User: What is the target?

Reply: It is RelE, the toxin of a toxin-antitoxin addiction module from an unclassified Helicobacter, possibly just one domain of it. The binder is a nanobody.

User: Here is the target sequence: MSLNPDLVAKFFEIIELMDRINSANLGMPYTKSLNNGLFEIRLKAKSGIARSVFCYFEKNSIVILHTFVKKSQKTPIKDINICIQRKKDLLNEK

And the starting nanobody: QVQLVESGGGSVQAGGSLRLSCAASGSTFDYNIQGWYRQAPGKQRELVAAITRNNILVYADFVKGRFTISRDNAKNTVYLQMNSLKPEDTAVYYCKAKVRDSPDEEGEYVYWGQGTQVTVSS

Folding the sequences together gives this model.
């Protein structure tokens, strides 16, 4: 899946901020907990809205699991299931 | 000024593995983001994986858990471990580094390596 360029730019803007302050816990309106060790980055730009889901990994790492365009108020179950599976693969493959 | 040199490319059968290396040299070694991109003939260059200074890891959807990015700061080298390779992974792989070096920095500097060919046959 590809994002429109302005959403990609917003994504990296937030990633660079998290990195500069050495914390992914930015809080609303930038990040939100989804339970079960999943967290979302909230992306908004002129072309639309996206979400990027991450988890913590190996104490000092953050892994971006999945990024998707948000077309409704509800996060699609398909995208949540992708995040869950990728987190499982990350932890089990190690 | 930074110079990036990729290595570790080559030819491999589908299902095989390769490990790419990107060695950095020059006056600046404190990178905001380092990563791997790839470009197949006739296609746009696309992100494969990226790692930030403080270990935020990003992977493209097509990676699907097959590749792992890592970094050895003592060697100023970023790695891409590629497992379960497929013919569609055939491309030139480029190392990229983005630098914002110091409190008085007024812009960003982006460096690219020369590329290393990865060929995956059926």
């Amino acid at each position: 899946m590809s994002l429109n360029p302005d959403l990609v730019a917003k994504f990296f803007e937030i990633i660079e901020l998290m990195d500069r302050i050495n914390s992914a816990n930015l809080g609303m309106p930038y990040t939100k907990s989804l339970n079960n060790g999943l967290f979302e980055i909230r992306l908004k730009a002129k072309s639309g809205i996206a979400r990027s889901v991450f988890c913590y990994f190996e104490k000092n790492s953050i892994v971006i699991l999945h990024t998707f365009v948000k077309k409704s108020q509800k996060t699609p179950i398909k995208d949540i299931n992708i995040c869950i599976q990728r987190k499982k693969d990350l932890l089990n493959e190690k | 000024q930074v110079q990036l040199v990729e290595s570790g490319g080559g030819s491999v059968q589908a299902g095989g593995s390769l490990r790419l290396s990107c060695a950095a040299s020059g006056s600046t070694f404190d990178y905001n983001i380092q990563g791997w991109y790839r470009q197949a003939p006739g296609k746009q260059r696309e992100l494969v994986a990226a790692i930030t200074r403080n270990n935020i890891l990003v992977y493209a959807d097509f990676v699907k858990g097959r590749f792992t990015i890592s970094r050895d700061n003592a060697k100023n080298t970023v790695y891409l471990q590629m497992n379960s390779l497929k013919p569609e992974d055939t491309a030139v792989y480029y190392c990229k580094a983005k630098v914002r070096d110091s409190p008085d920095e007024e812009g960003e500097y982006v460096y690219w390596g020369q590329g290393t060919q990865v060929t995956v046959s059926s």

Where do they meet?

Reply: The site combines a target helix, bearing Phe12, Ile15, Glu16, Met18 and Asp19, with a strand running through Ser61, Ile62, Val63 and Ile64. The nanobody's CDR2 lies against both, while Ile33 in its CDR1 and Lys98 in its CDR3 reach the helix. Numbering is sequential along each chain, rather than following an antibody scheme. All structures and binding effects here are predicted by computation, not measured in a laboratory.

User: What happens when the nanobody carries p.Leu57Lys and p.Val58Ala?

Reply: The modelled interaction is about as strong as before. In CDR2, Leu57 makes backbone hydrogen bonds with target Ile62 and Ile64 and rests on Val63. The pose shifts, and Lys57 pairs with Asn60 and Ile62 instead, resting on Ser61. Ala58 trades valine's contacts with target Phe11 and Ile64 for Ile62. The new pairing may offset the losses, and the starting design stays.

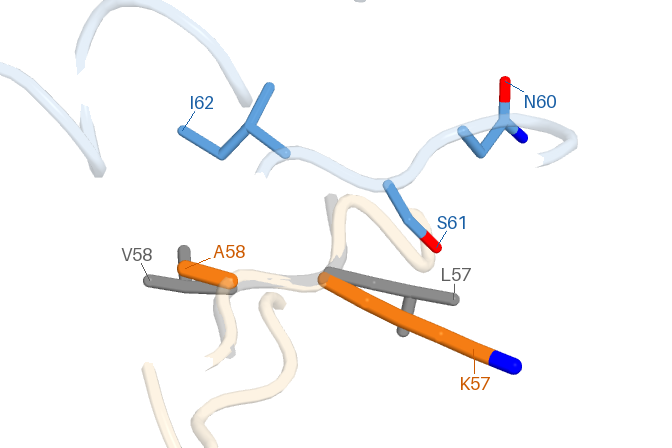
Mutations p.Leu57Lys and p.Val58Ala near target Asn60, Ser61 and Ile62, with old side chains gray, new ones orange and target residues blue, and the old binder overlaid on the new pose. Only one of the repeated predictions is pictured each time, with dashes for its possible hydrogen bonds; some don't hold up in repeat predictions, and the text doesn't count them.

User: What about p.Thr52Ile?

Reply: It is predicted to diminish binding. Thr52, in CDR2, touches target Asp19 and hydrogen-bonds to it. Isoleucine has no hydroxyl and meets target Phe11 and Phe12 in a shifted pose. The nanobody's Arg53 gains a salt bridge to Asp19, but its Asn54 loses its hydrogen bonds there, suggesting that threonine helps organize a polar network. Thr52 stays.

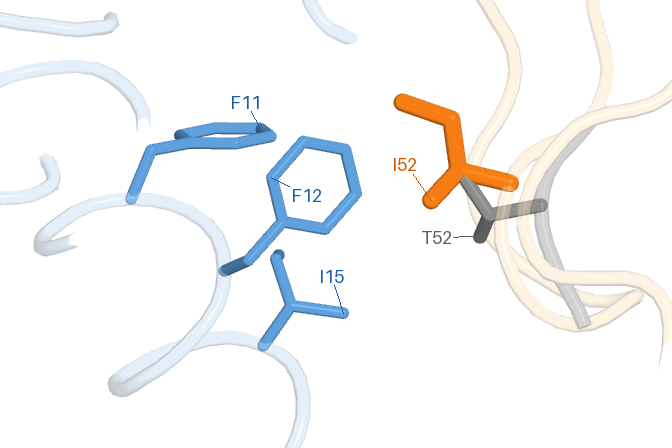
Mutation p.Thr52Ile with target Phe11, Phe12 and Ile15, the old binder overlaid on the new pose.

User: And p.Ile33Thr together with p.Thr52Leu?

Reply: The modelled interaction gets much weaker, and no reliable arrangement of the complex emerges. Ile33 normally lies against target Phe12 and Glu16, where threonine would offer less hydrophobic surface, and leucine cannot supply Thr52's hydrogen bond to target Asp19. Either change could matter, and both are dropped.

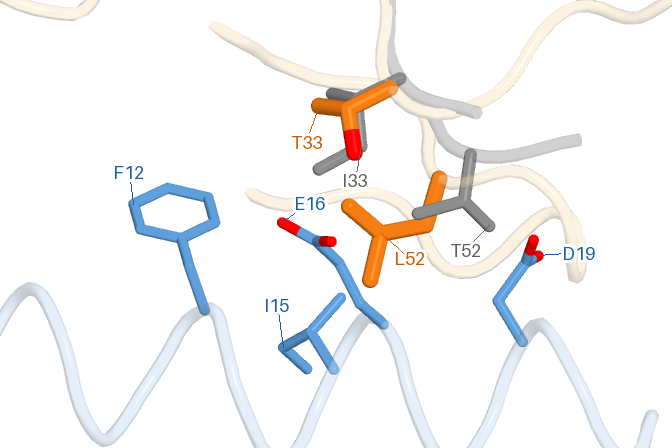
Mutations p.Thr52Leu and p.Ile33Thr placed on the earlier design's pose, beside target Phe12, Ile15, Glu16 and Asp19.

User: How does a mutant with p.Thr52Arg and p.Val58Ile fare?

Reply: This pair is predicted to diminish binding sharply. The mutant's placement is too uncertain to read contacts from. Arginine could in principle pair with target Asp19, but may be too long for threonine's space. The mutant cannot separate that from the effect of enlarging Val58 beside target Phe11 and Ile64, and it is set aside.

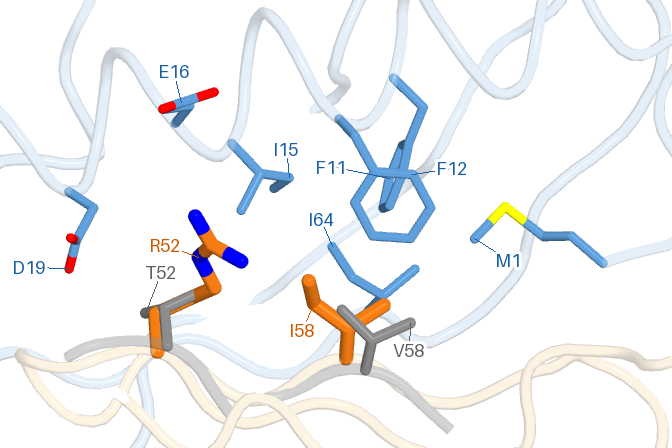
Mutations p.Val58Ile and p.Thr52Arg with target residues including Phe11, Ile15, Asp19 and Ile64.

User: What do p.Asn32Leu and p.Val58Ile do?

Reply: The modelled interaction gets stronger. Ile58 keeps valine's contacts with target Phe11 and Ile64 and also reaches Ile15, plausibly filling the hydrophobic patch between helix and strand more fully. Leu32, in CDR1, only grazes target Asp19, as asparagine does. The visible gain is at position 58, though neither mutation is tested alone. Both are carried into the best design so far, and Arg52 now looks the likelier problem in the previous mutant.

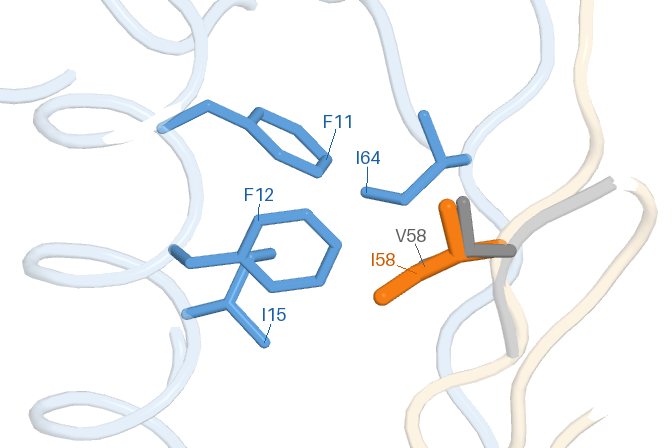
Mutation p.Val58Ile among target Phe11, Phe12, Ile15 and Ile64.

User: From there, what about p.Leu32Arg with p.Thr52Tyr?

Reply: Together they are predicted to diminish binding greatly. Arg32 forms a salt bridge with target Asp19 but sits near the positive charge of target Arg20. Tyr52 leans on target Ile15 and Asp19 without threonine's hydrogen bond, and the nanobody's Lys98 loses its salt bridge to target Glu16. The new ion pair apparently cannot cover those costs, so neither mutation is kept.

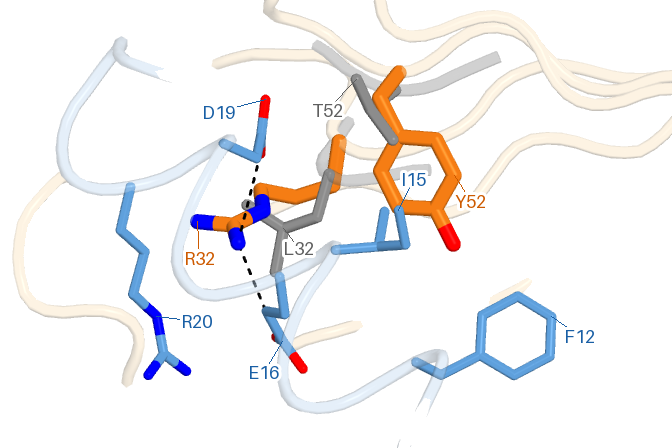
Mutations p.Thr52Tyr and p.Leu32Arg with target Ile15, Glu16, Asp19 and Arg20.

User: And p.Leu32Tyr with p.Asn55Asp?

Reply: Here the modelled interaction gets far weaker, which the contacts do not explain. Tyr32 adds packing and a hydrogen bond with target Glu16. In CDR2, Asp55 retains asparagine's contact with target Ser61 and its backbone pairing with Ile62. The extra negative charge or the bulky ring could carry a cost, but that is conjecture. The pair is discarded.

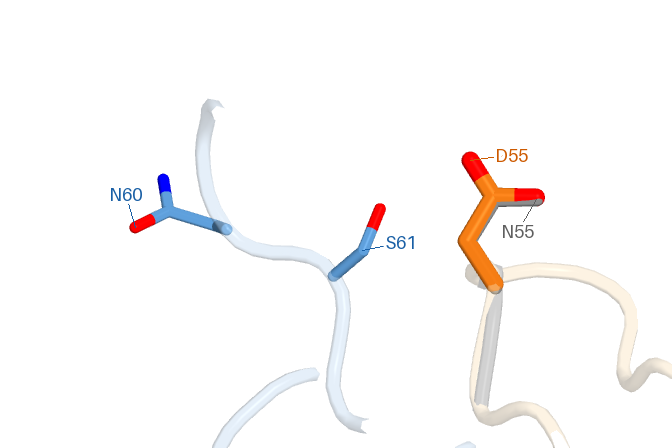
Mutation p.Asn55Asp beside target Asn60 and Ser61.

User: What comes of p.Thr52Asn and p.Ile58Leu?

Reply: A large loss of binding is predicted, with no dependable pose. Asparagine is polar, but its different size and geometry may not reproduce Thr52's bond to target Asp19. Leucine branches differently from Ile58 and could fit target Phe11, Ile15 and Ile64 less well. The blame cannot be divided, and Thr52 and Ile58 remain.

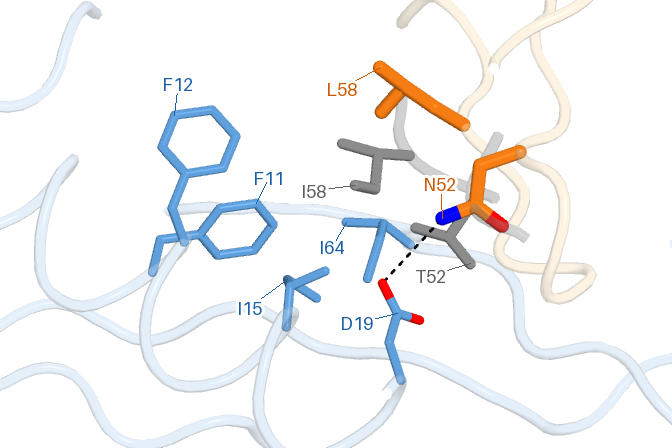
Mutations p.Ile58Leu and p.Thr52Asn with target Phe11, Ile15, Asp19 and Ile64.

User: How about p.Arg53Gln and p.Leu57Glu, both in CDR2?

Reply: The modelled interaction gets weaker. Gln53 bonds through its backbone to target Asp19, which Arg53 only brushes in the best design so far. In a shifted pose, Glu57 pairs with target Asn60 and Ile62 rather than Ile62 and Ile64, and hydrogen-bonds to Ser61. Meanwhile, nanobody Ile56 loses target Ile15, and nanobody Asn55 loses its backbone bond to Ile62. Those losses, or the more negative charge near an acidic helix, may outweigh the gains. Neither mutation is retained.

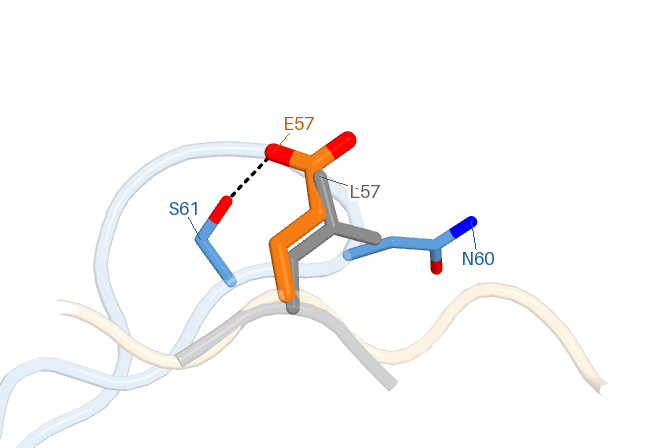
Mutation p.Leu57Glu by target Asn60 and Ser61, the old binder overlaid on the new pose.

User: What is the effect of p.Ile33Leu with p.Lys98Ser?

Reply: They are predicted to diminish binding. Leu33 does not maintain isoleucine's contact with target Phe12, and short, neutral Ser98 cannot replace lysine's salt bridge to target Glu16. Neither new residue touches the target consistently. Two holds on the helix vanish together, so their separate worth is unknown, and the earlier residues stay.

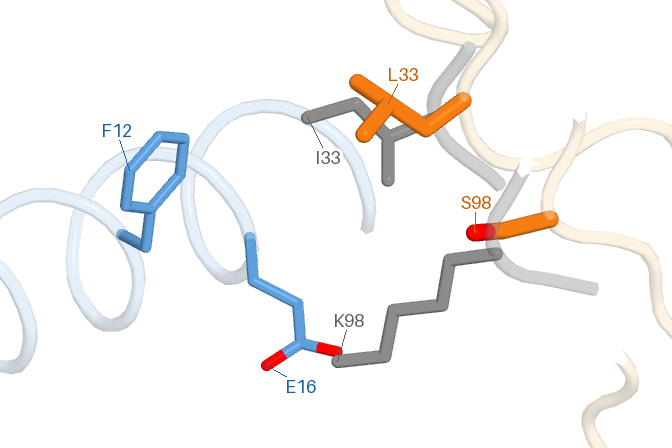
Mutations p.Lys98Ser and p.Ile33Leu with target Phe12 and Glu16.

User: And p.Ile56Leu alone?

Reply: This mutation is predicted to boost binding. In CDR2, Ile56 touches target Ile15, Met18, Asp19, Ile62 and Ile64, whereas Leu56 touches only Met18, so its own contacts do not explain the gain. The pose shifts, however. The backbones of nanobody Asn55 and Leu57 now bond to target Asn60, Asn55 releases Ile62, and Leu57 moves from Val63 to Ser61. Leucine's different branching may let CDR2 settle more comfortably along the strand. This mutant becomes the best design so far.

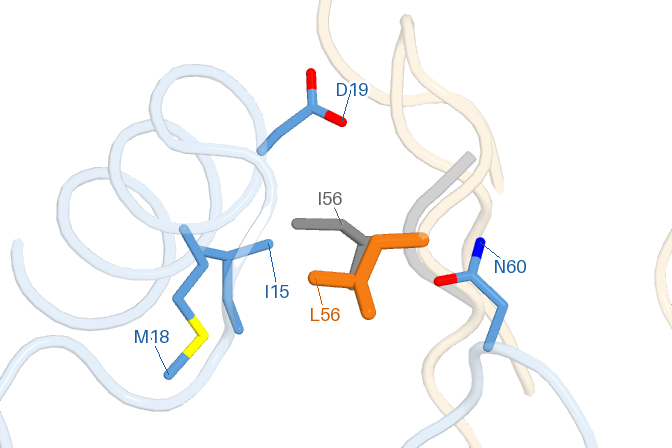
Mutation p.Ile56Leu with target Ile15, Met18, Asp19 and Asn60, the old binder overlaid on the new pose.

User: What if that design takes p.Asn55Gly and p.Ser102Pro?

Reply: Predicted binding is essentially unchanged. Gly55 keeps the hydrogen bond to target Asn60, which uses the nanobody's backbone and needs no side chain. Position 102, in CDR3, makes no lasting target contact as serine or proline. The pair is not adopted.

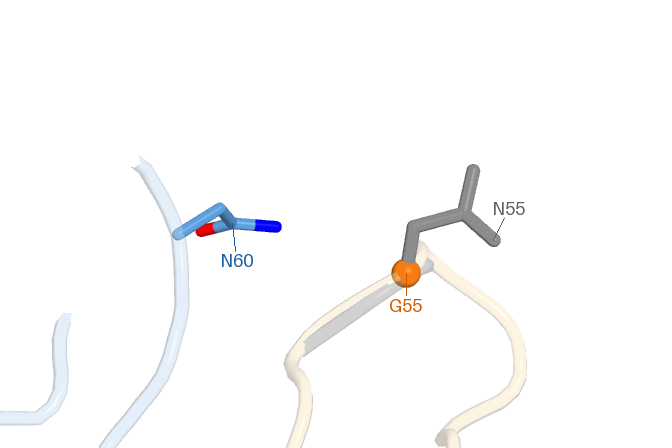
Mutation p.Asn55Gly next to target Asn60.

User: What does p.Glu108Tyr do?

Reply: The modelled interaction holds about level. Glu108, in CDR3, sits near target Glu16, another negative charge. Tyrosine removes that pairing but finds no stable contact of its own, suggesting that the repulsion costs little. Glu108 stays.

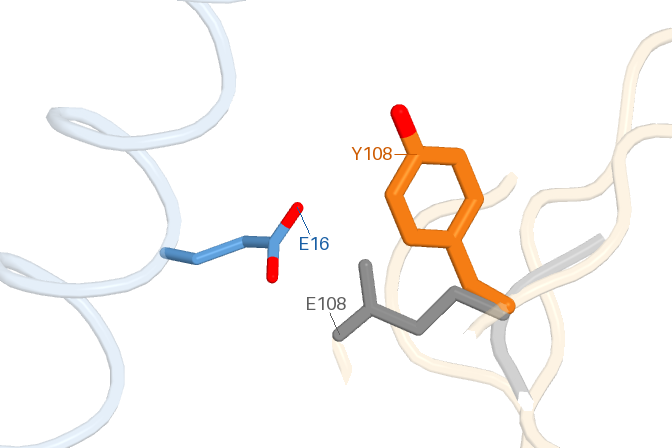
Mutation p.Glu108Tyr with target Glu16.

User: And p.Leu57Lys by itself?

Reply: It neither boosts nor diminishes predicted binding appreciably. Like leucine, Lys57 pairs its backbone with target Asn60 and Ile62 and lies against Ser61. The added charge finds no partner, and Leu57 is retained.

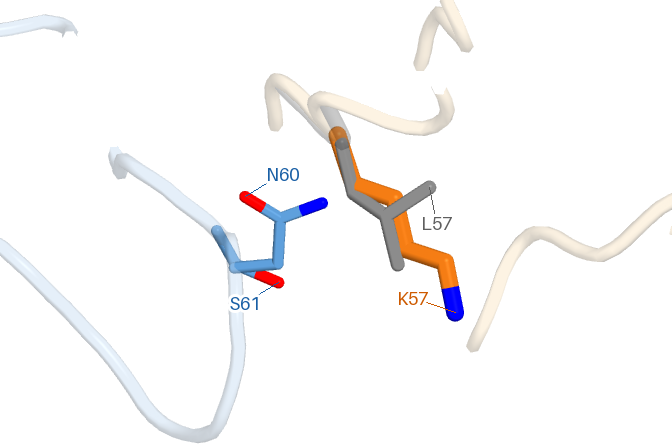
Mutation p.Leu57Lys alongside target Asn60 and Ser61.

User: What about p.Leu57His?

Reply: The modelled interaction stays much the same. His57 preserves the backbone bonds to target Asn60 and Ile62 and the contact with Ser61. Leucine, lysine and histidine behaving alike suggests that this position works mainly through its backbone. The best design so far is unchanged.

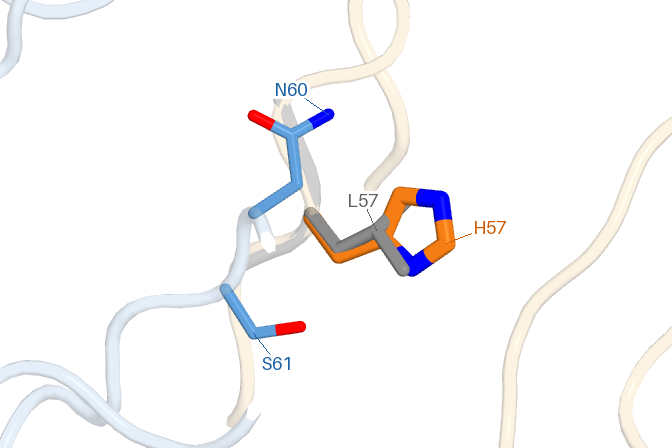
Mutation p.Leu57His alongside target Asn60 and Ser61.

User: How does p.Thr52Ile fare in this background?

Reply: The modelled interaction gets much weaker. Ile52 touches target Ile15 and Asp19 but cannot make threonine's hydrogen bond. Nanobody Asn55 and Leu56 gain backbone bonds to Asp19, yet its Asn54 loses the bond to that residue's backbone and its Lys98 no longer packs against target Glu16. With the same substitution costly on its own in both backgrounds, the hydroxyl probably matters. Thr52 stays.

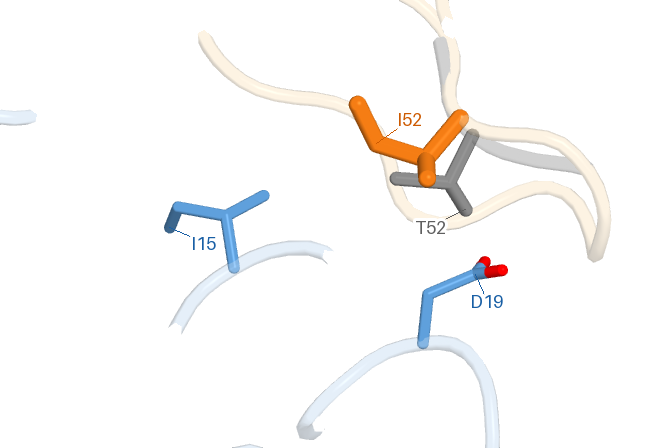
Mutation p.Thr52Ile beside target Ile15 and Asp19.

User: Which design is best overall?

Reply: The one carrying p.Asn32Leu, p.Ile56Leu and p.Val58Ile. Its modelled interaction is much stronger than that of the starting design, and its interface is predicted with confidence.

Its sequence is: QVQLVESGGGSVQAGGSLRLSCAASGSTFDYLIQGWYRQAPGKQRELVAAITRNNLLIYADFVKGRFTISRDNAKNTVYLQMNSLKPEDTAVYYCKAKVRDSPDEEGEYVYWGQGTQVTVSS

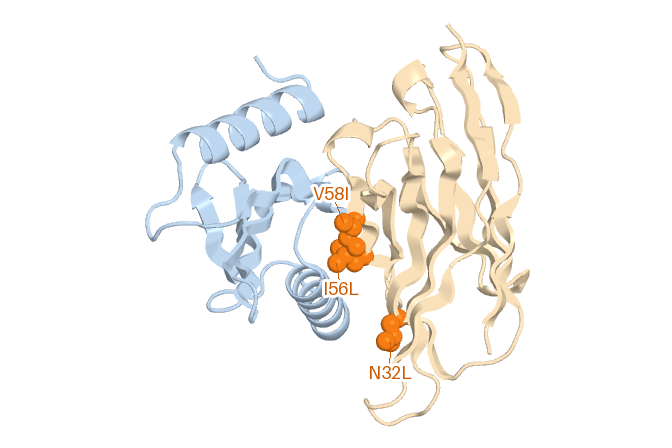
The whole final complex, with the target pale blue, the nanobody pale orange and side chains differing from the start shown as orange spheres.

User: So what does this target want from a binder?

Reply: The predictions favor a CDR2 that grips both helix and strand. Target Asp19 is best met by small, hydroxyl-bearing Thr52, supported by hydrogen bonds from Asn54. Aliphatic side chains suit the hydrophobic patch, with Leu56 on target Met18 and Ile58 on target Ile15, Ile62 and Ile64.

Along the strand, nanobody Asn55, Leu57, Tyr59 and framework Asp61 make backbone bonds to target Asn60, Ile62 and Ile64, and Asp61 also forms a salt bridge with target Arg86. Position 57 accepts leucine, lysine or histidine. On the helix, the predictions favor keeping Ile33 against target Phe12 and positively charged Lys98 against target Glu16, while the changes tried at nanobody positions 102 and 108 make little difference.

Above all, they argue against replacing Thr52, since every mutant that does so has weaker predicted binding. Arginine or tyrosine at nanobody position 32 and acidic residues at 55 or 57 also warrant caution, although each appears only alongside another mutation.